The target is a bacterial DUF2442 domain-containing protein: MIPATINITAAEQVGDYALRLSFDDGTVQTVDFKPFLSLSRHPAIRAYLEPERFAGFSIEYGELVWGDYDLCFPIADLYRNRLMSDTELEAAA

The starting binder is an antibody Fv: VH: EVQLVQSGAEVKKPGASVKVSCKASGYTFTKYPIHWVRQAPGQGLEWIGYIRALFDRITYRRKFQGRVTMTADTSTSTVYMELSSLRSEDTAVYYCARQLRRGAGFAYWGQGTLVTVSS VL: DVQVTQSPSSLSASVGDRVTITCRSSQSNDNPKNIETFSWYLHKPGKAPQLLIYEASTRASGVPDRFSGSGSGTDFTLTISSLQPEDFATYYCQQEFGNTDTFGQGTKVEIK

Co-folded model of the target and the binder:
Amino acid sequence: MIPATINITAAEQVGDYALRLSFDDGTVQTVDFKPFLSLSRHPAIRAYLEPERFAGFSIEYGELVWGDYDLCFPIADLYRNRLMSDTELEAAA
Amino acid sequence: EVQLVQSGAEVKKPGASVKVSCKASGYTFTKYPIHWVRQAPGQGLEWIGYIRALFDRITYRRKFQGRVTMTADTSTSTVYMELSSLRSEDTAVYYCARQLRRGAGFAYWGQGTLVTVSS
Amino acid sequence: DVQVTQSPSSLSASVGDRVTITCRSSQSNDNPKNIETFSWYLHKPGKAPQLLIYEASTRASGVPDRFSGSGSGTDFTLTISSLQPEDFATYYCQQEFGNTDTFGQGTKVEIK
Repeated sequence: MIPATINITAAEQVGDYALRLSFDDGTVQTVDFKPFLSLSRHPAIRAYLEPERFAGFSIEYGELVWGDYDLCFPIADLYRNRLMSDTELEAAA
Repeated sequence: EVQLVQSGAEVKKPGASVKVSCKASGYTFTKYPIHWVRQAPGQGLEWIGYIRALFDRITYRRKFQGRVTMTADTSTSTVYMELSSLRSEDTAVYYCARQLRRGAGFAYWGQGTLVTVSS
Repeated sequence: DVQVTQSPSSLSASVGDRVTITCRSSQSNDNPKNIETFSWYLHKPGKAPQLLIYEASTRASGVPDRFSGSGSGTDFTLTISSLQPEDFATYYCQQEFGNTDTFGQGTKVEIK
């Protein structure tokens, strides 16, 4: 279950579009962002398929952030490793 | 243009609470953090905490933990800071400020709200 | 947590003088992927603080080029190359570390 208050304490890039995220409860998740980025119709989101832009992630006060808060995710989605529904993944296939 | 407009001056008794508002305009309100900073007479700037409304992210400096509550009303683009159990040393000008990203500093500030705590 | 010590606490100077203010942080915020998270502000009574420098050395929009910032790790410097009448104010540095911010205690620049 997700703790009532949870923060990301560290992030490490471990793949082209994959990050290993450490949470302050000791949980570790390896999240693959490529399906989300690739299936988005928003040019501003798809811009993060550029490797240099993707690598520009940071931890901002316990959140994973790109740019000027231009791309970020609800922490529950990162903690559960569920950026996309099964329906969205199936439609991409 | 980015603007932060704060509520007016307040006079309070020790033990009371105060709620200061900060109305934002000129940008996507929920996207960026709003910070609260105060300055007591003859003292320096003191960071209190921040709120980012989009994902309900809130952090308080430990000194204020348990006495401060920050909230946001997205329908009015307004952030509130409530400080409870007031003491005379809480007399200060309270500022809200917007941060664009970590490391960018605070480029936009409210005009400040004087809170006076006196017996 | 992080302590930020600013010096001097005050100084007297004349218009045209070169002024140097320093801040030292108790912890380095060095990160191979991050730029320094250190900022400088000007503050006058009755007004909101004004951002001068962010990321240690980047001037904020509209800030005159007589203001410059330098430093890395734990030691940071604000320089005013030629003090102007409007520059008599109190100056603050700020470091972001972890999920909190810390201001230095301030340097009051007074007219001689």

The site centers on target Y61, a loop residue lying between the antibody's heavy and light chains. Nearby, the target offers acidic E60, E63, D68 and D70, the ring of Y69, and a strand through S58 and I59. Numbering is sequential along each chain. Every gain, loss or tie described here is a computational estimate, and the structures are likewise computed rather than measured. Each candidate is made from, and compared with, the best design so far, called the template.

Heavy-chain Y50 in CDR-H2 rests against target Y61 and hydrogen-bonds to its backbone. What does Y50A do?

Prediction: The modelled interaction gets far weaker, and the starting design remains the template. No reliable pose emerges, but alanine presumably cannot replace either the ring's packing or the hydroxyl's hydrogen bond.

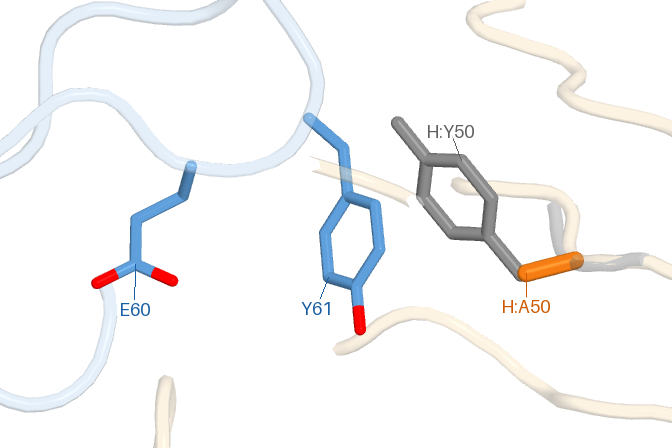
Heavy-chain Y50A is overlaid on the template's pose, with the old side chain gray, the new one orange, and target E60 and Y61 blue. Only one of the repeated predictions is pictured each time, with dashes for its possible hydrogen bonds; the text follows the consensus of the predictions, so the two can differ.

Heavy-chain K31 in CDR-H1 touches target Y69 and forms a salt bridge with D70, while light-chain N34 in CDR-L1 has no stable contact. How does heavy-chain K31R/light-chain N34H fare?

Prediction: It comes out ahead and becomes the template. Heavy-chain R31 keeps the salt bridge and hydrogen-bonds to the target D68 backbone. Light-chain H34 bonds to the target T9 backbone and leans on I59. The added contacts may help, but the pose also shifts, and neither mutation can be credited alone.

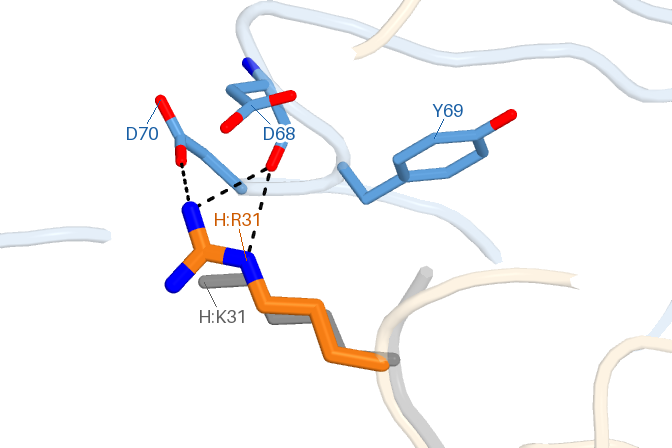
Heavy-chain K31R is shown with target D68, Y69 and D70.

Heavy-chain R31 now engages target D70 and the D68 backbone. What follows from R31Y?

Prediction: The calculation strongly disfavors it, so arginine stays. The complex cannot be modelled with confidence. A likely reason is that neutral tyrosine cannot form the salt bridge to target D70.

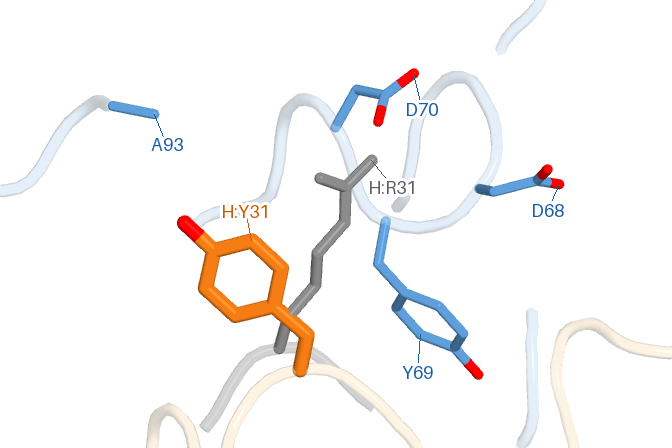
Heavy-chain R31Y is shown with target D68, Y69 and D70.

In CDR-H2, heavy-chain R57 and T59 both hydrogen-bond to target N7 and the Y61 backbone. The arginine also bonds to the target I6 backbone and lies against E63 and I75. What is expected of heavy-chain R57K/T59V?

Prediction: This candidate is predicted to bind far more weakly and is dropped, with no dependable pose. Lysine has fewer hydrogen-bonding options than arginine and valine lacks threonine's hydroxyl, so either could disrupt this polar network.

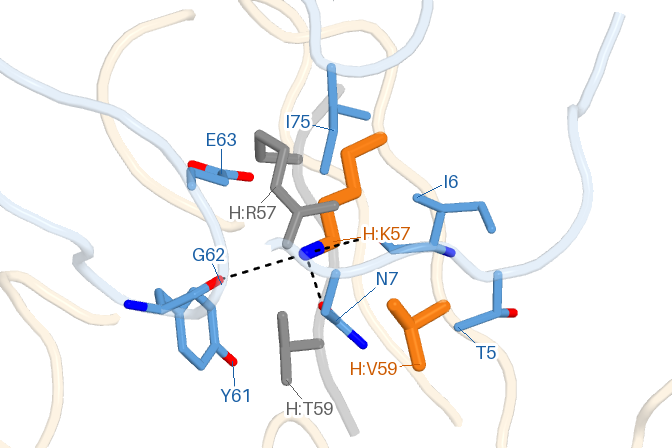
Heavy-chain R57K/T59V is shown with target I6, N7, Y61, E63 and I75.

Heavy-chain R102 in CDR-H3 lies across target E60, V65, G67 and Y69, with hydrogen bonds to S58, G67 and D68. Light-chain T100 in CDR-L3 only grazes target Y61. How does heavy-chain R102K/light-chain T100I compare?

Prediction: The modelled interaction gets stronger, and both mutations carry forward. The lysine keeps most of arginine's contacts, and the isoleucine still only skims target Y61. Neighboring light-chain N99 gains a hydrogen bond to target N7, but other contacts disappear, leaving no clear explanation.

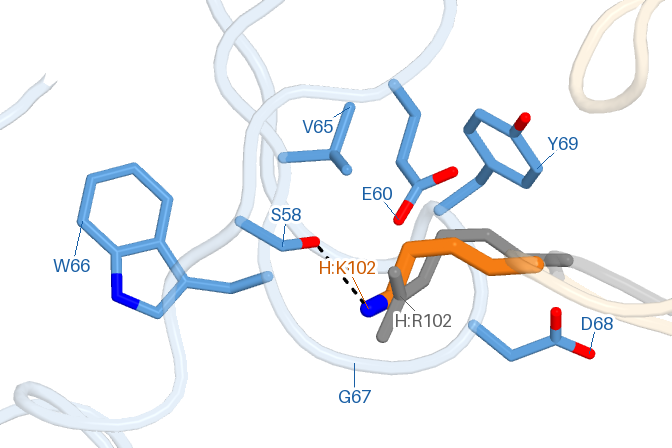
Heavy-chain R102K is shown with target S58, E60, V65, G67, D68 and Y69.

Light-chain K33 in CDR-L1 hydrogen-bonds to the target A55 backbone and rests on F57. What happens with K33F?

Prediction: It falls far behind in the calculation, and lysine is kept. No trustworthy pose is available, but phenylalanine's side chain cannot donate a hydrogen bond, and its ring may fit poorly.

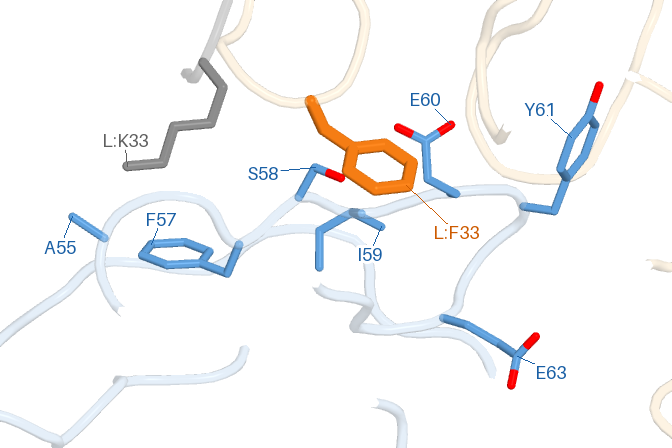
Light-chain K33F is overlaid on the template's pose near target A55, F57 and I59.

Heavy-chain R52 in CDR-H2 forms a salt bridge with target E63, whereas light-chain N31 in CDR-L1 makes no lasting contact. What does heavy-chain R52K/light-chain N31L do?

Prediction: Much weaker binding is predicted, with no reliable pose, and the template stands. Lysine keeps the charge but may miss arginine's reach to target E63. The leucine could also disturb its own loop, and the pair does not separate these possibilities.

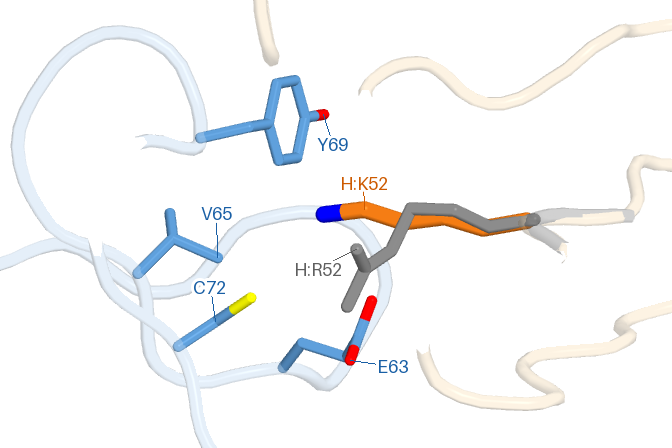
Heavy-chain R52K is overlaid on the template's pose near target E63, V65, Y69 and C72.

In the current template, light-chain H34 no longer holds a steady contact with the target. How does H34V fare?

Prediction: It is favored by the calculation and becomes the template. Valine settles against target I59, suggesting that a compact hydrophobic side chain suits this strand. Heavy-chain Q99 and the heavy-chain G103 backbone also gain hydrogen bonds to target E60.

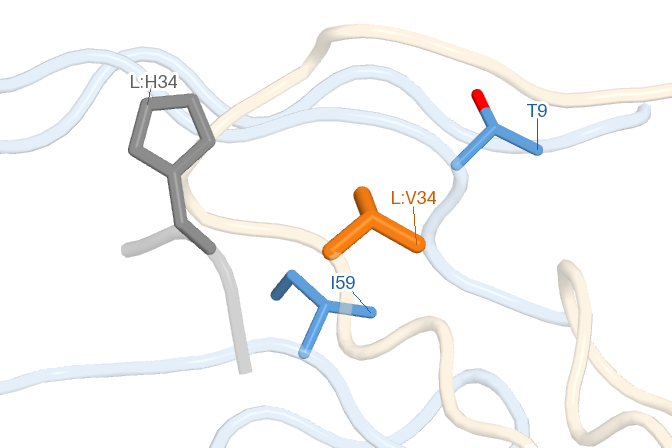
Light-chain H34V is shown near target T9 and I59, with the old binder overlaid on the new pose.

Light-chain V34 sits against target I59, and light-chain I100 brushes target Y61. What is the effect of V34S/I100F?

Prediction: The modelled interaction gets weaker, so neither mutation is kept. Serine makes no stable contact, phenylalanine remains at the fringe of target Y61, and light-chain K33 loses a bond to the target F57 backbone. Lost packing against target I59 is a plausible cause, though the phenylalanine may contribute.

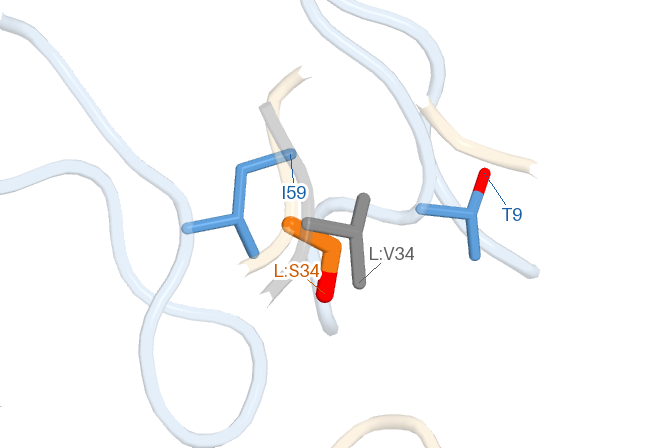
Light-chain V34S is shown with target T9 and I59.

Heavy-chain K102 hydrogen-bonds to target S58, G67 and D68 and lies along E60, V65 and Y69. What does K102R do alone?

Prediction: The calculation finds little difference, and lysine stays. Arginine adds a bond to the target V65 backbone but gives up packing against E60. Either long, positive side chain seems to suit this acidic neighborhood.

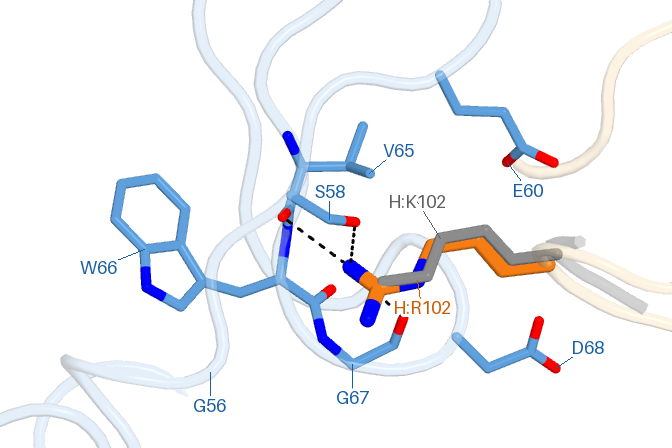
Heavy-chain K102R is shown with target S58, E60, V65, G67 and D68.

Heavy-chain Q99 in CDR-H3 hydrogen-bonds to target E60 and Y69. How does Q99N compare?

Prediction: The two come out about level, and glutamine is retained. The shorter asparagine holds target Y69 but loses E60, suggesting that the latter bond contributes little.

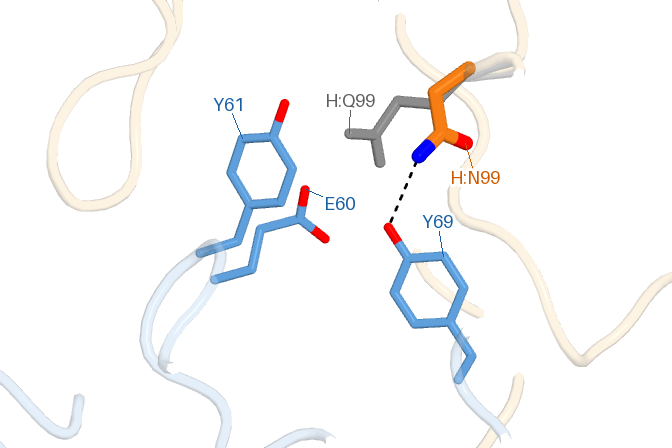
Heavy-chain Q99N is shown with target E60, Y61 and Y69.

Light-chain I100 makes glancing contact with target Y61. What follows from I100M?

Prediction: Computed binding is essentially unchanged, and isoleucine stays. Methionine is just as peripheral, which probably explains the tolerance.

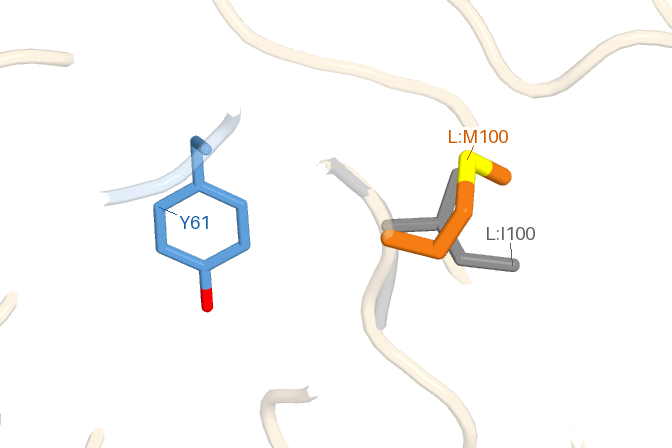
Light-chain I100M is shown with target Y61.

Heavy-chain R31 pairs with target D70 and hydrogen-bonds to the D68 backbone. What is expected of R31K?

Prediction: This candidate is predicted to bind more tightly and becomes the template. Lysine, the starting residue, keeps both interactions and also lies against target Y69, which may explain its advantage here. Light-chain N99 gains bonds to target N7 and the G62 backbone. The earlier success of a pair containing heavy-chain K31R therefore need not have come from arginine.

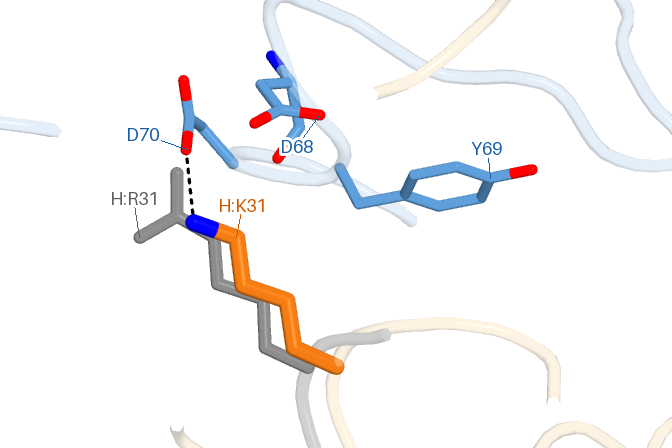
Heavy-chain R31K is shown with target D68, Y69 and D70.

Heavy-chain K31 contacts target D68, Y69 and D70, while heavy-chain K102 meets target S58, V65 and G67 through Y69. How does K31M/K102Y fare?

Prediction: It is heavily disfavored by the calculation and is discarded, without a credible pose. Both mutations remove positive charge facing an acidic surface, a likely cause, although their shares are unknown.

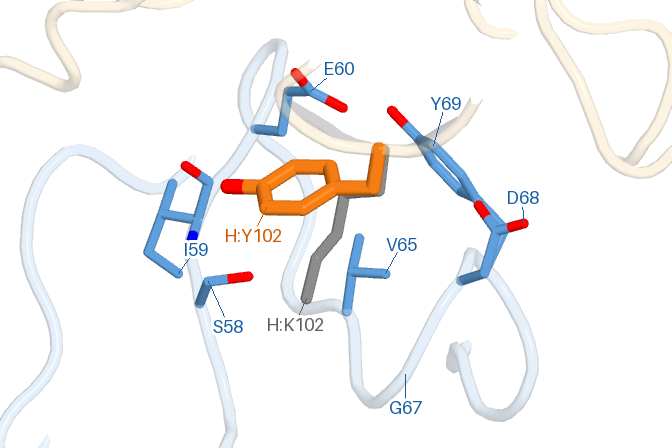
Heavy-chain K102Y is overlaid on the template's pose near target S58, E60, V65, D68 and Y69.

Heavy-chain K102 spans target S58, V65 and G67 through Y69. Light-chain K33 rests on target F57 and bonds to the backbones of A55, F57 and I59. What does heavy-chain K102R/light-chain K33N do?

Prediction: It comes out behind, and both lysines stay. Arginine preserves the contacts at its position. Asparagine trades the target A55 and F57 backbone bonds for one to A11, and light-chain N99 loses its bonds to target N7 and G62. Since heavy-chain K102R was neutral in an earlier template, light-chain K33N is the likelier cause.

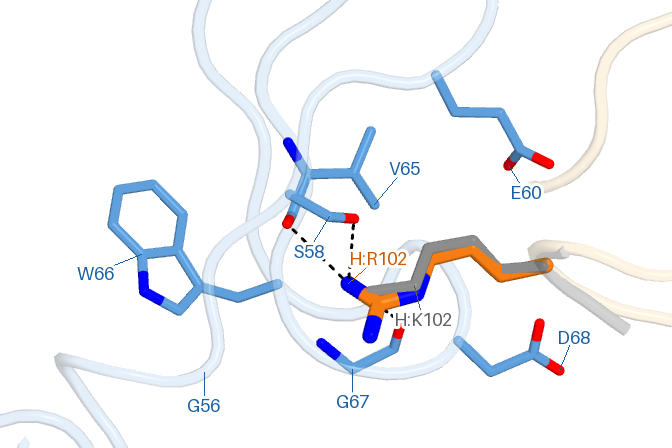
Heavy-chain K102R is shown with target S58, V65, G67 and D68.

In CDR-L3, light-chain E96 touches target Y61 and the like-charged E60, while light-chain D101 touches and hydrogen-bonds to target Y61. What is the effect of E96M/D101L?

Prediction: The modelled interaction gets weaker, and the template is unchanged. Both new side chains maintain the packing, but leucine loses the hydrogen bond to target Y61. That loss may outweigh any relief of charge repulsion, though neither mutation is tested alone.

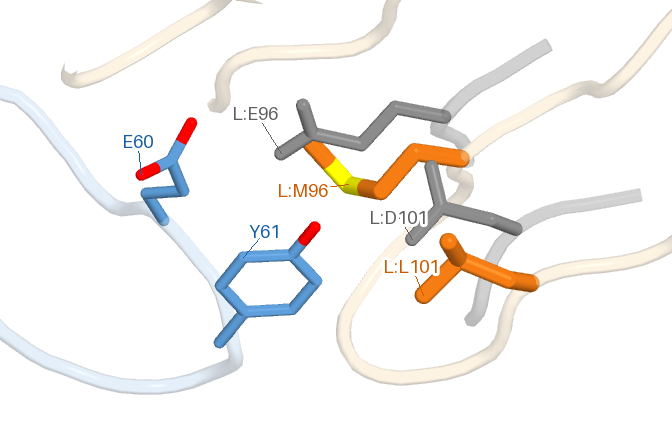
Light-chain E96M/D101L is shown with target E60 and Y61.

The best design overall carries heavy-chain R102K and light-chain N34V/T100I, and is predicted to bind far more tightly than the start: VH: EVQLVQSGAEVKKPGASVKVSCKASGYTFTKYPIHWVRQAPGQGLEWIGYIRALFDRITYRRKFQGRVTMTADTSTSTVYMELSSLRSEDTAVYYCARQLRKGAGFAYWGQGTLVTVSS VL: DVQVTQSPSSLSASVGDRVTITCRSSQSNDNPKVIETFSWYLHKPGKAPQLLIYEASTRASGVPDRFSGSGSGTDFTLTISSLQPEDFATYYCQQEFGNIDTFGQGTKVEIK

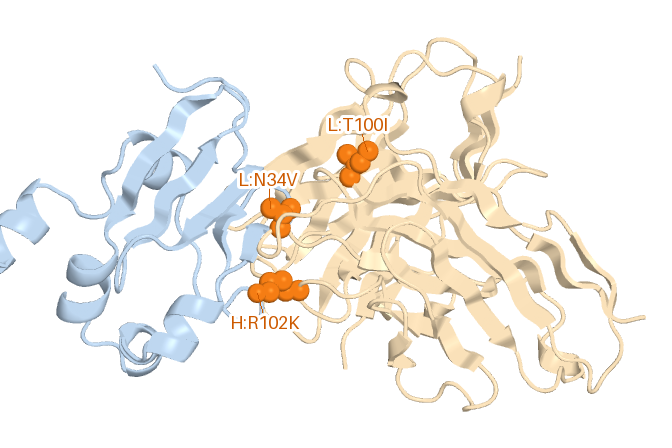
The final complex shows the target in pale blue and the binder in pale orange, with side chains that differ from the start as orange spheres.

The predictions favor positive side chains facing the target's acidic loops: heavy-chain K31 at target D70, heavy-chain R52 at target E63, and lysine or arginine at heavy-chain 102. Around target Y61, they favor aromatic packing combined with hydrogen bonds, supplied by heavy-chain Y50 and a polar CDR-L3 that includes light-chain D101. Heavy-chain R57 extends the polar network to target I6 and N7, while heavy-chain F55, never varied, covers target C72 through P74.

Along the target's strand, the calculation prefers light-chain K33 for backbone hydrogen bonds and a compact hydrophobic residue at light-chain 34 against target I59. Heavy-chain 99 accepts glutamine or asparagine, and light-chain 100 isoleucine or methionine. The predictions argue against truncating heavy-chain Y50, replacing interface lysines or arginines with neutral residues, and making the polar contacts around target Y61 hydrophobic. Even lysine at heavy-chain 52 or 57 calls for caution, although each is tested only alongside another mutation.